Designing a minibinder against a GNAT family acetyltransferase

How can a small protein grip a surface where hydrophobic side chains lie among charged ones? This site on an acetyltransferase (GNAT) family protein combines beta strands, loops and part of a helix. A binder must cover nonpolar patches while replacing the hydrogen bonds that polar groups would otherwise make with water. All structures and binding effects here are computed rather than measured, so experiments could tell a different story.

Target sequence: MDLPHIPTLYPEIAWEMRKLGELIGVLEALDGETVWINKIHIDPRHRGRGHASALLTAVLAACDSVPVELAALPPTDGPGLGRTQLRDWYARHGFQHAPRPGDPDRMLRPARRVSATG

Starting binder: EEIRFRRIDFEDLVEEAEDDEEYEEILERLKSFSFVSISFLRLVRLKKKARKDPKAAREFRRLYSRLFRQIEKIPSITERERLLPQFIRLFE

This is the structural model for those sequences.
Amino acid sequence: MDLPHIPTLYPEIAWEMRKLGELIGVLEALDGETVWINKIHIDPRHRGRGHASALLTAVLAACDSVPVELAALPPTDGPGLGRTQLRDWYARHGFQHAPRPGDPDRMLRPARRVSATG
Amino acid sequence: EEIRFRRIDFEDLVEEAEDDEEYEEILERLKSFSFVSISFLRLVRLKKKARKDPKAAREFRRLYSRLFRQIEKIPSITERERLLPQFIRLFE
């Protein structure tokens, strides 16, 4: 009935990406009135092949009817995109820079429509 | 090309396991997930056991304290505000 997506008990959700049964990567998020993405991890053996973009695209398509938020912070555990490159990457997926006190790297993707497009 | 995407609701996983052995198998399959995510699952299970098992109650308190410290380290205020109510509710 409600357009807002409200968690009932435990907000954690995730998506797995598999290729021929092999786990390629995971995306972890917190469900609610908005979806907050808190981690995207691609198996090191499969990096550099566009899998993170494919995973994010699929998740955003599944979350078409709700806003999606995140902090565009590079992971602390290794080399990767710098802050500017990461922000540009999220921007290509429809996220807009939307900082607030305590979340200077926050980005927001507005809800797009009621029905999903694949 | 067989690329597939599957959504997992962690709330469903909490209710799925019938015993500790099955529960640990589920957690092993999720080992690529964050400490915070896995610890929430463990705490839910430990809370159920703590009513009748003092060892589980002790394990619950230790993991709860450790998880609280990890949540406090999260830089984003928004992320902490989304996690803390559920974390606190685990004691109710």

The 92-residue binder begins with its first strand paired to a target strand, a middle loop near target E28, and its last helix against target W36. Each trial alters the template, meaning the best design so far, and its substitutions carry forward only if the variant replaces that template. Residues belong to the binder unless identified as the target's.

Trial 1. What do F5->I and S34->K do to the starting design?

Prediction: They are expected to hurt greatly. In the template, F5 rests on target M17, A54, L55 and A58, while S34 hydrogen-bonds to target E28. The variant cannot be placed reliably, so its contacts are unknown and neither substitution can be singled out.

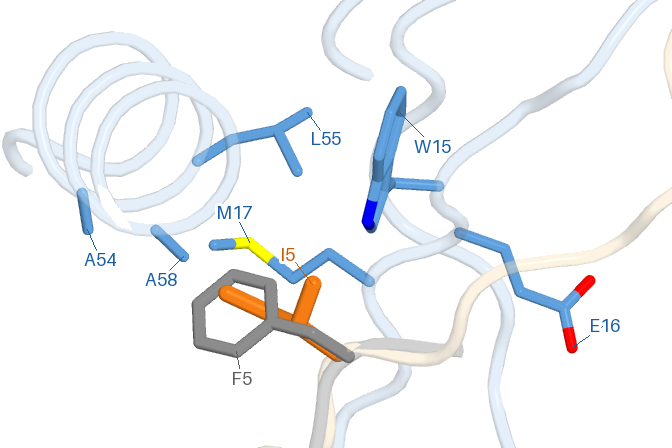
F5->I is shown with the old side chain in gray, the new in orange, and target residues including M17, A54, L55 and A58 in blue. Here and below, any dashes link polar atoms that lie close in one sampled model; the text goes by what most predictions agree on, which may be fewer bonds.

Trial 2. How do D9->N, S37->W, S76->Y and L83->W fare?

Prediction: This set is predicted to be very damaging. The small serines S37 and S76 originally hydrogen-bond to target carboxylates, and L83 touches target L30. Large aromatic rings may crowd these sites, although the variant yields no dependable pose to confirm it.

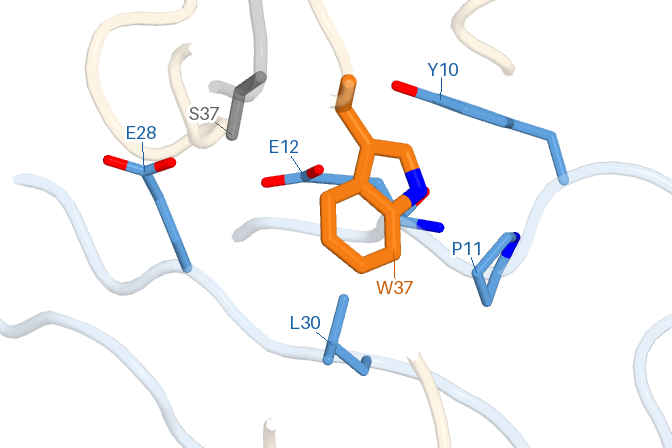
S37->W is overlaid on the earlier pose beside target Y10, E12 and E28.

Trial 3. What follows from E1->D, F40->L, E79->K and L83->M?

Prediction: The modelled interface deteriorates sharply. D1 gains a salt bridge to target K19, L40 stays on target Y10, and M83 reaches that ring too. However, K79 trades a hydrogen bond with target W36 for one with target N38, and S37 loses its bond to target E28. Gaining contacts does not guarantee a better design.

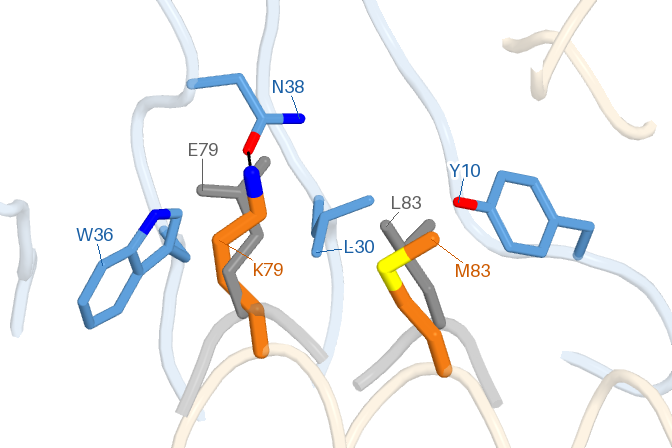
E79->K and L83->M appear with target Y10, L30, W36 and N38.

Trial 4. What happens with F5->Y and S34->K?

Prediction: The pair is predicted to impair binding severely, and no reliable pose emerges. Tyrosine adds a hydroxyl where F5 meets a hydrophobic patch. As in trial 1, lysine replaces the serine bonded to target E28, which casts suspicion on it, but both variants also alter F5.

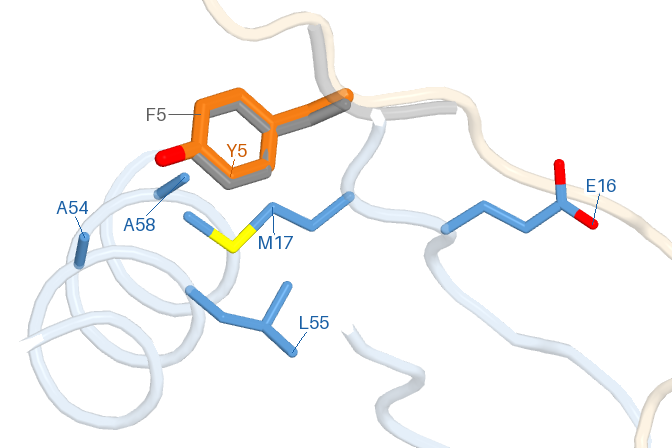
F5->Y is drawn beside target M17, A54, L55 and A58.

Trial 5. What is the effect of E2->G and F33->Y?

Prediction: They are expected to help, and the variant becomes the template. In the middle loop, Y33 keeps the ring's contacts with target A14, V26 and E28 and adds packing and a hydrogen bond with target E16. G2 retains the backbone bond to target L20. A hydroxyl reaching a carboxylate plausibly explains the gain, though it is not tested alone.

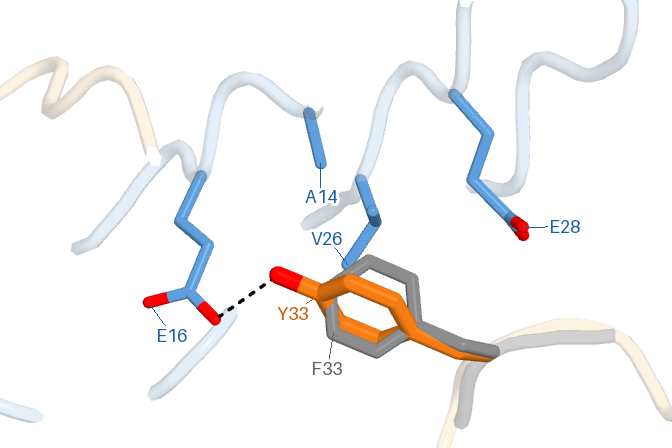
F33->Y appears among target A14, E16, V26 and E28.

Trial 6. How does the template respond to S32->L, S37->T, E79->Q and L83->H?

Prediction: The modelled interface improves, and all four substitutions join the template. Where S32 only grazes the surface, L32 settles against target L23, I24, G25, V26, H41 and D43, probably burying more nonpolar area. T37 adds a hydrogen bond to target E12, Q79 adds one to target N38, and H83 remains on target L30.

The pose also shifts. The first strand slides two residues along its partner, so G2 pairs with target R18 instead of L20, and I3 gains contact with target W15 and L55. The credit belongs to the whole set.

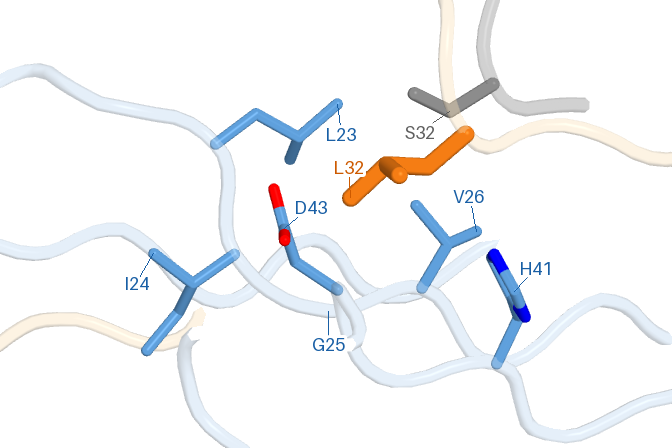
S32->L is shown with target L23, I24, G25, V26, H41 and D43.

Trial 7. What comes of R4->H, F5->H, I8->S and Q79->R?

Prediction: The combination is predicted to be very harmful. In the template, R4 and I8 pair with the target backbone, F5 now lies on target I13 and W15, and Q79 bonds to target W36 and N38. A less hydrophobic strand may anchor poorly, but the variant's placement is too uncertain to tell.

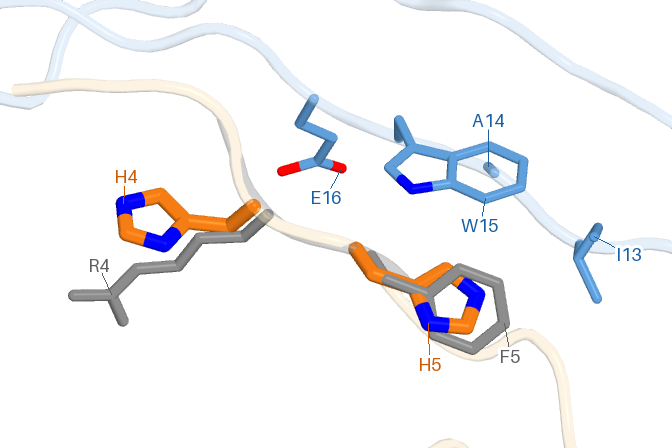
F5->H and R4->H appear alongside target I13, A14, W15 and E16.

Trial 8. What do G2->F and P85->D change?

Prediction: They are predicted to impair binding. F2 contacts target L20 as the strand slips back to its earlier alignment. In the last helix, P85 had nestled against target P7, T8 and L9, whereas D85 finds no lasting partner. A carboxylate may suit that loop less well than proline's nonpolar ring.

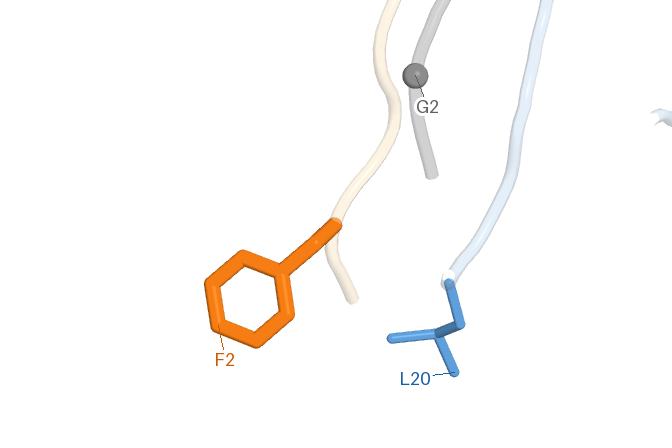
G2->F is shown near target L20, with the old binder overlaid on the new pose.

Trial 9. Where do E1->A and I3->L lead?

Prediction: The pair is predicted to be tolerated, with no clear gain, so the template stays. A1 largely lets go of target K19. I3 had touched target W15, M17, L55 and A58, while L3 meets target M17 and K19, and F5 moves onto target M17 and A54. The strand seems able to use either alignment, with F5 perhaps compensating for I3.

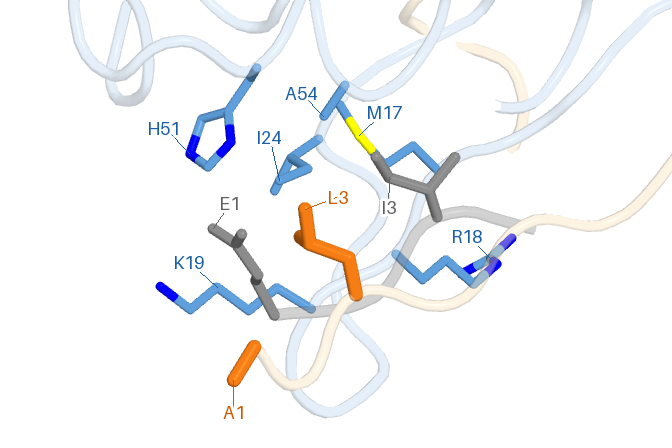
I3->L and E1->A appear near target M17, K19 and A54, with the old binder overlaid on the new pose.

Trial 10. What results from I3->F, R6->F, F40->K and S76->P?

Prediction: These are expected to hurt badly. F3 lies against target M17, K19 and H51 in a shifted pose, and position 40 remains marginal. F6 cannot keep arginine's salt bridge to target E16, and P76 gives up serine's contacts with target W36 and D103. The lost polar bonds are plausible causes.

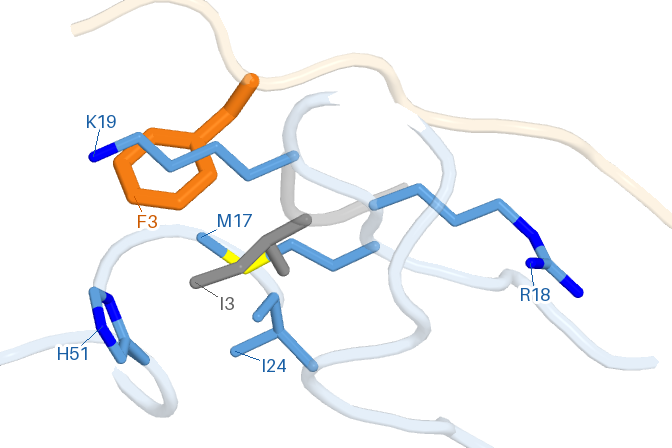
I3->F is drawn near target M17, K19 and H51, with the old binder overlaid on the new pose.

Trial 11. How do F5->H and R29->L affect the design?

Prediction: They are predicted to be highly damaging, leaving no trustworthy pose. R29 only brushes target R18 and L23, whereas F5 covers target I13 and W15. The more polar histidine is therefore the likelier culprit, although an effect of L29 cannot be excluded.

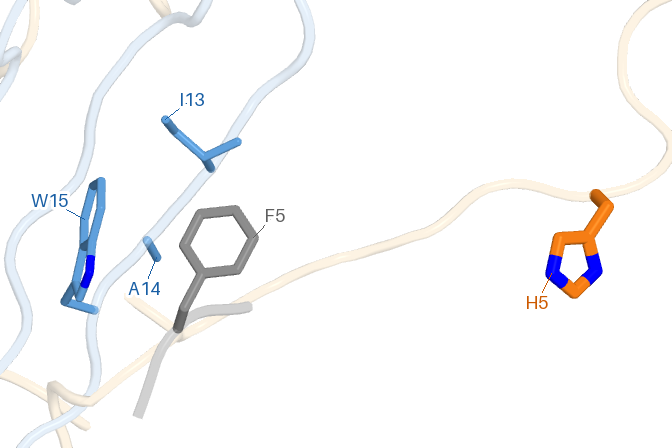
F5->H is overlaid on the earlier pose beside target I13, A14 and W15.

Trial 12. What happens with F5->L and R6->Q?

Prediction: The modelled interface deteriorates. The strand returns to its earlier alignment, with L5 touching target M17 instead of I13 and W15. Neutral Q6 pairs with the backbone of target E16 but lacks the salt bridge. Since trial 9 tolerates a similar slide, the missing ring or charge probably matters more than the movement.

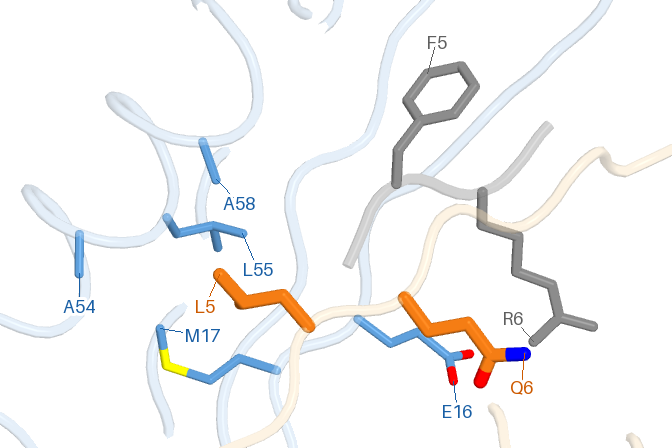
F5->L and R6->Q appear near target E16, M17 and L55, with the old binder overlaid on the new pose.

Trial 13. What is the effect of P75->Y and H83->M?

Prediction: The pair is predicted to impair binding greatly. Y75 loses proline's contact with target L73, and nearby I77 loses its backbone bonds to target G102 and D103. M83 keeps target L30 and adds target Y10, as in trial 3, but this apparently cannot offset the loosened loop contacts.

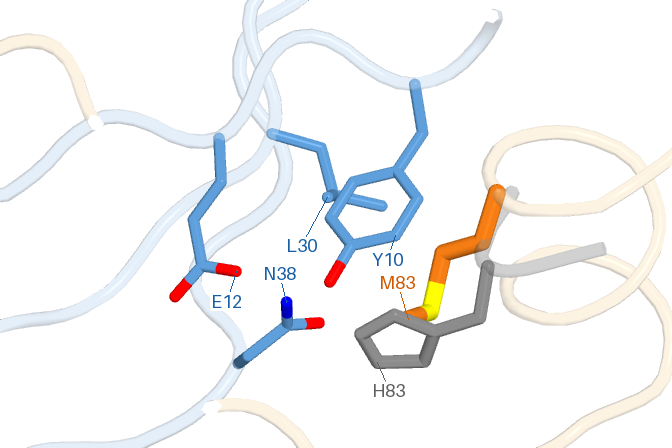
H83->M is shown with target Y10, E12, L30 and N38.

Trial 14. How do R29->W, S76->Y, T78->L and Q79->L fare?

Prediction: They are expected to hurt severely. In the template, S76, T78 and Q79 surround target W36 and between them hydrogen-bond to target W36, N38, R100 and D103. Leucine side chains cannot make such bonds, and tyrosine may be too long. Without a credible pose, this remains an inference.

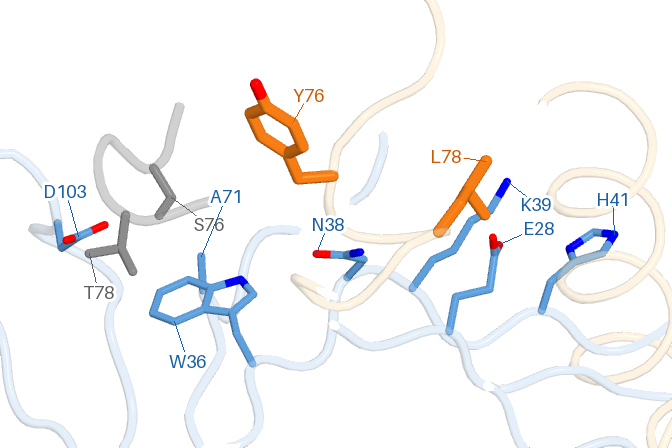
S76->Y and T78->L are overlaid on the earlier pose near target W36, N38 and D103.

Trial 15. What follows from I3->P, R7->K, R82->F and H83->Y?

Prediction: This set is predicted to be very harmful, and the binder's position becomes uncertain. Proline may distort the strand, while phenylalanine cannot reproduce the salt bridges from R82 to target E33 and E69. The R7 bridge to target D31 and the H83 contact with target L30 may also suffer.

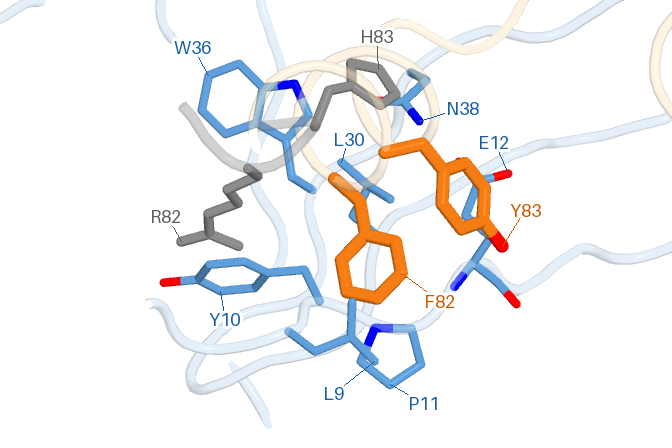
R82->F and H83->Y are overlaid on the earlier pose near target Y10, L30 and W36.

Trial 16. What do E1->G, I3->Y, F10->L and I77->E do?

Prediction: They are expected to hurt. Y3 hydrogen-bonds to target H51 but leaves target W15, L55 and A58. G1 scarcely reaches target K19, while L10 gains contact with target I13. E77 loses the backbone bond to target D103, possibly because the two carboxylates repel.

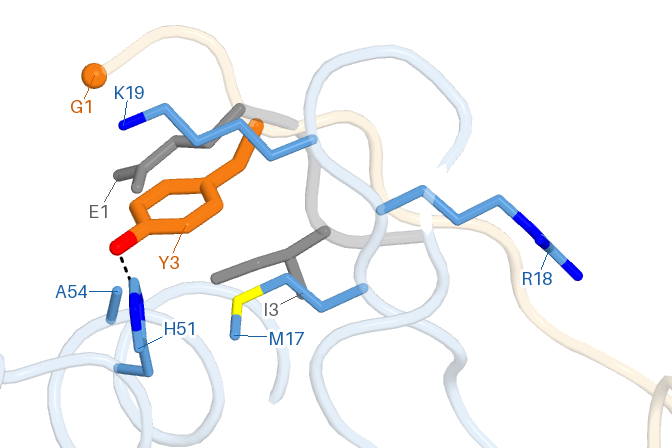
I3->Y and E1->G appear near target M17, K19 and H51, with the old binder overlaid on the new pose.

Trial 17. How does the template respond to S34->W and I77->H?

Prediction: The pair is predicted to be strongly damaging, with no convincing bound arrangement. S34 normally bonds to target E28, and I77 holds the target loop at G102 and D103. Like lysine earlier, tryptophan may be too large for position 34, though that position is never changed alone.

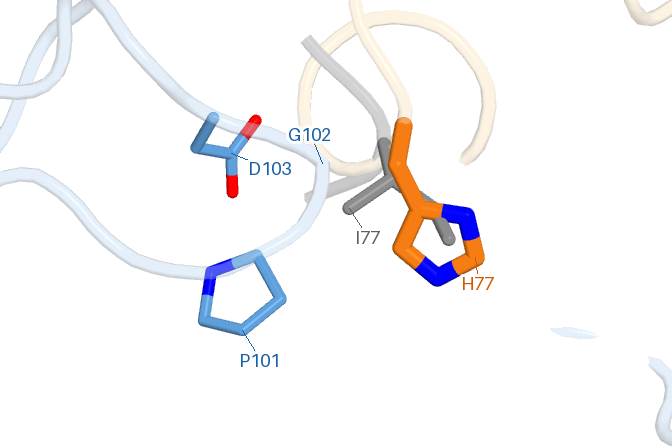
I77->H is drawn beside target P101, G102 and D103.

Trial 18. What comes of R6->F and T78->E?

Prediction: The modelled interface deteriorates greatly, and the binder adopts a different pose. F6 keeps the backbone bond to target A14 but forfeits the salt bridge to target E16. E78 loses threonine's contacts with target W36, R100 and D103, perhaps because a longer, negative side chain fits poorly beside that aspartate.

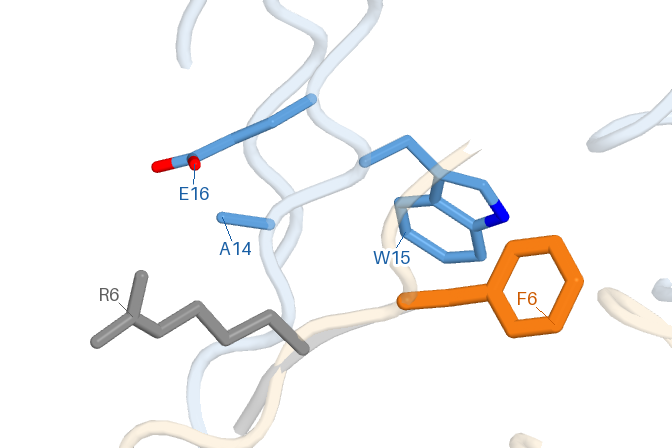
R6->F is shown with target A14, W15 and E16.

The best design overall comes from trial 6 and is predicted to bind far better than the start. It carries E2->G, S32->L, F33->Y, S37->T, E79->Q and L83->H, and its interface is modelled with confidence.

Final binder: EGIRFRRIDFEDLVEEAEDDEEYEEILERLKLYSFVTISFLRLVRLKKKARKDPKAAREFRRLYSRLFRQIEKIPSITQRERHLPQFIRLFE

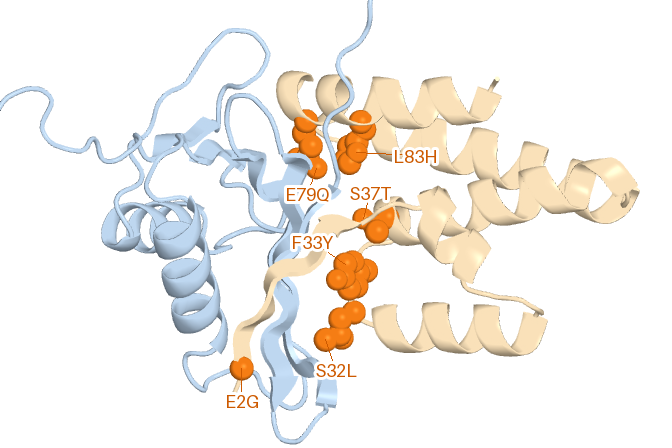
The whole final complex shows the target in pale blue and the binder in pale orange, with side chains that differ from the start as orange spheres.

What does this target want from a binder? Because every trial combines substitutions, preferences at single positions are inferences. Along the first strand, the predictions favor backbone pairing supported by an aliphatic residue at position 3, phenylalanine at 5, and arginines at 6 and 7 facing target E16 and D31. In the middle, they favor leucine at 32 over the target's L23 to V26 stretch, tyrosine at 33 reaching target E16, and small hydroxyl side chains at 34 and 37 beside target E28.

Around the last helix, the predictions favor neutral hydrogen-bonding residues at 76, 78 and 79 around target W36, the I77 backbone against target G102 and D103, and arginine at 82 meeting target E33 and E69. P75, H83 and P85 supply further packing. They disfavor sets that make position 5 more polar, put bulky groups at 34, 37 or 76, remove the charge at 6 or 82, place a positive charge at 79, or introduce acids at 77, 78 or 85.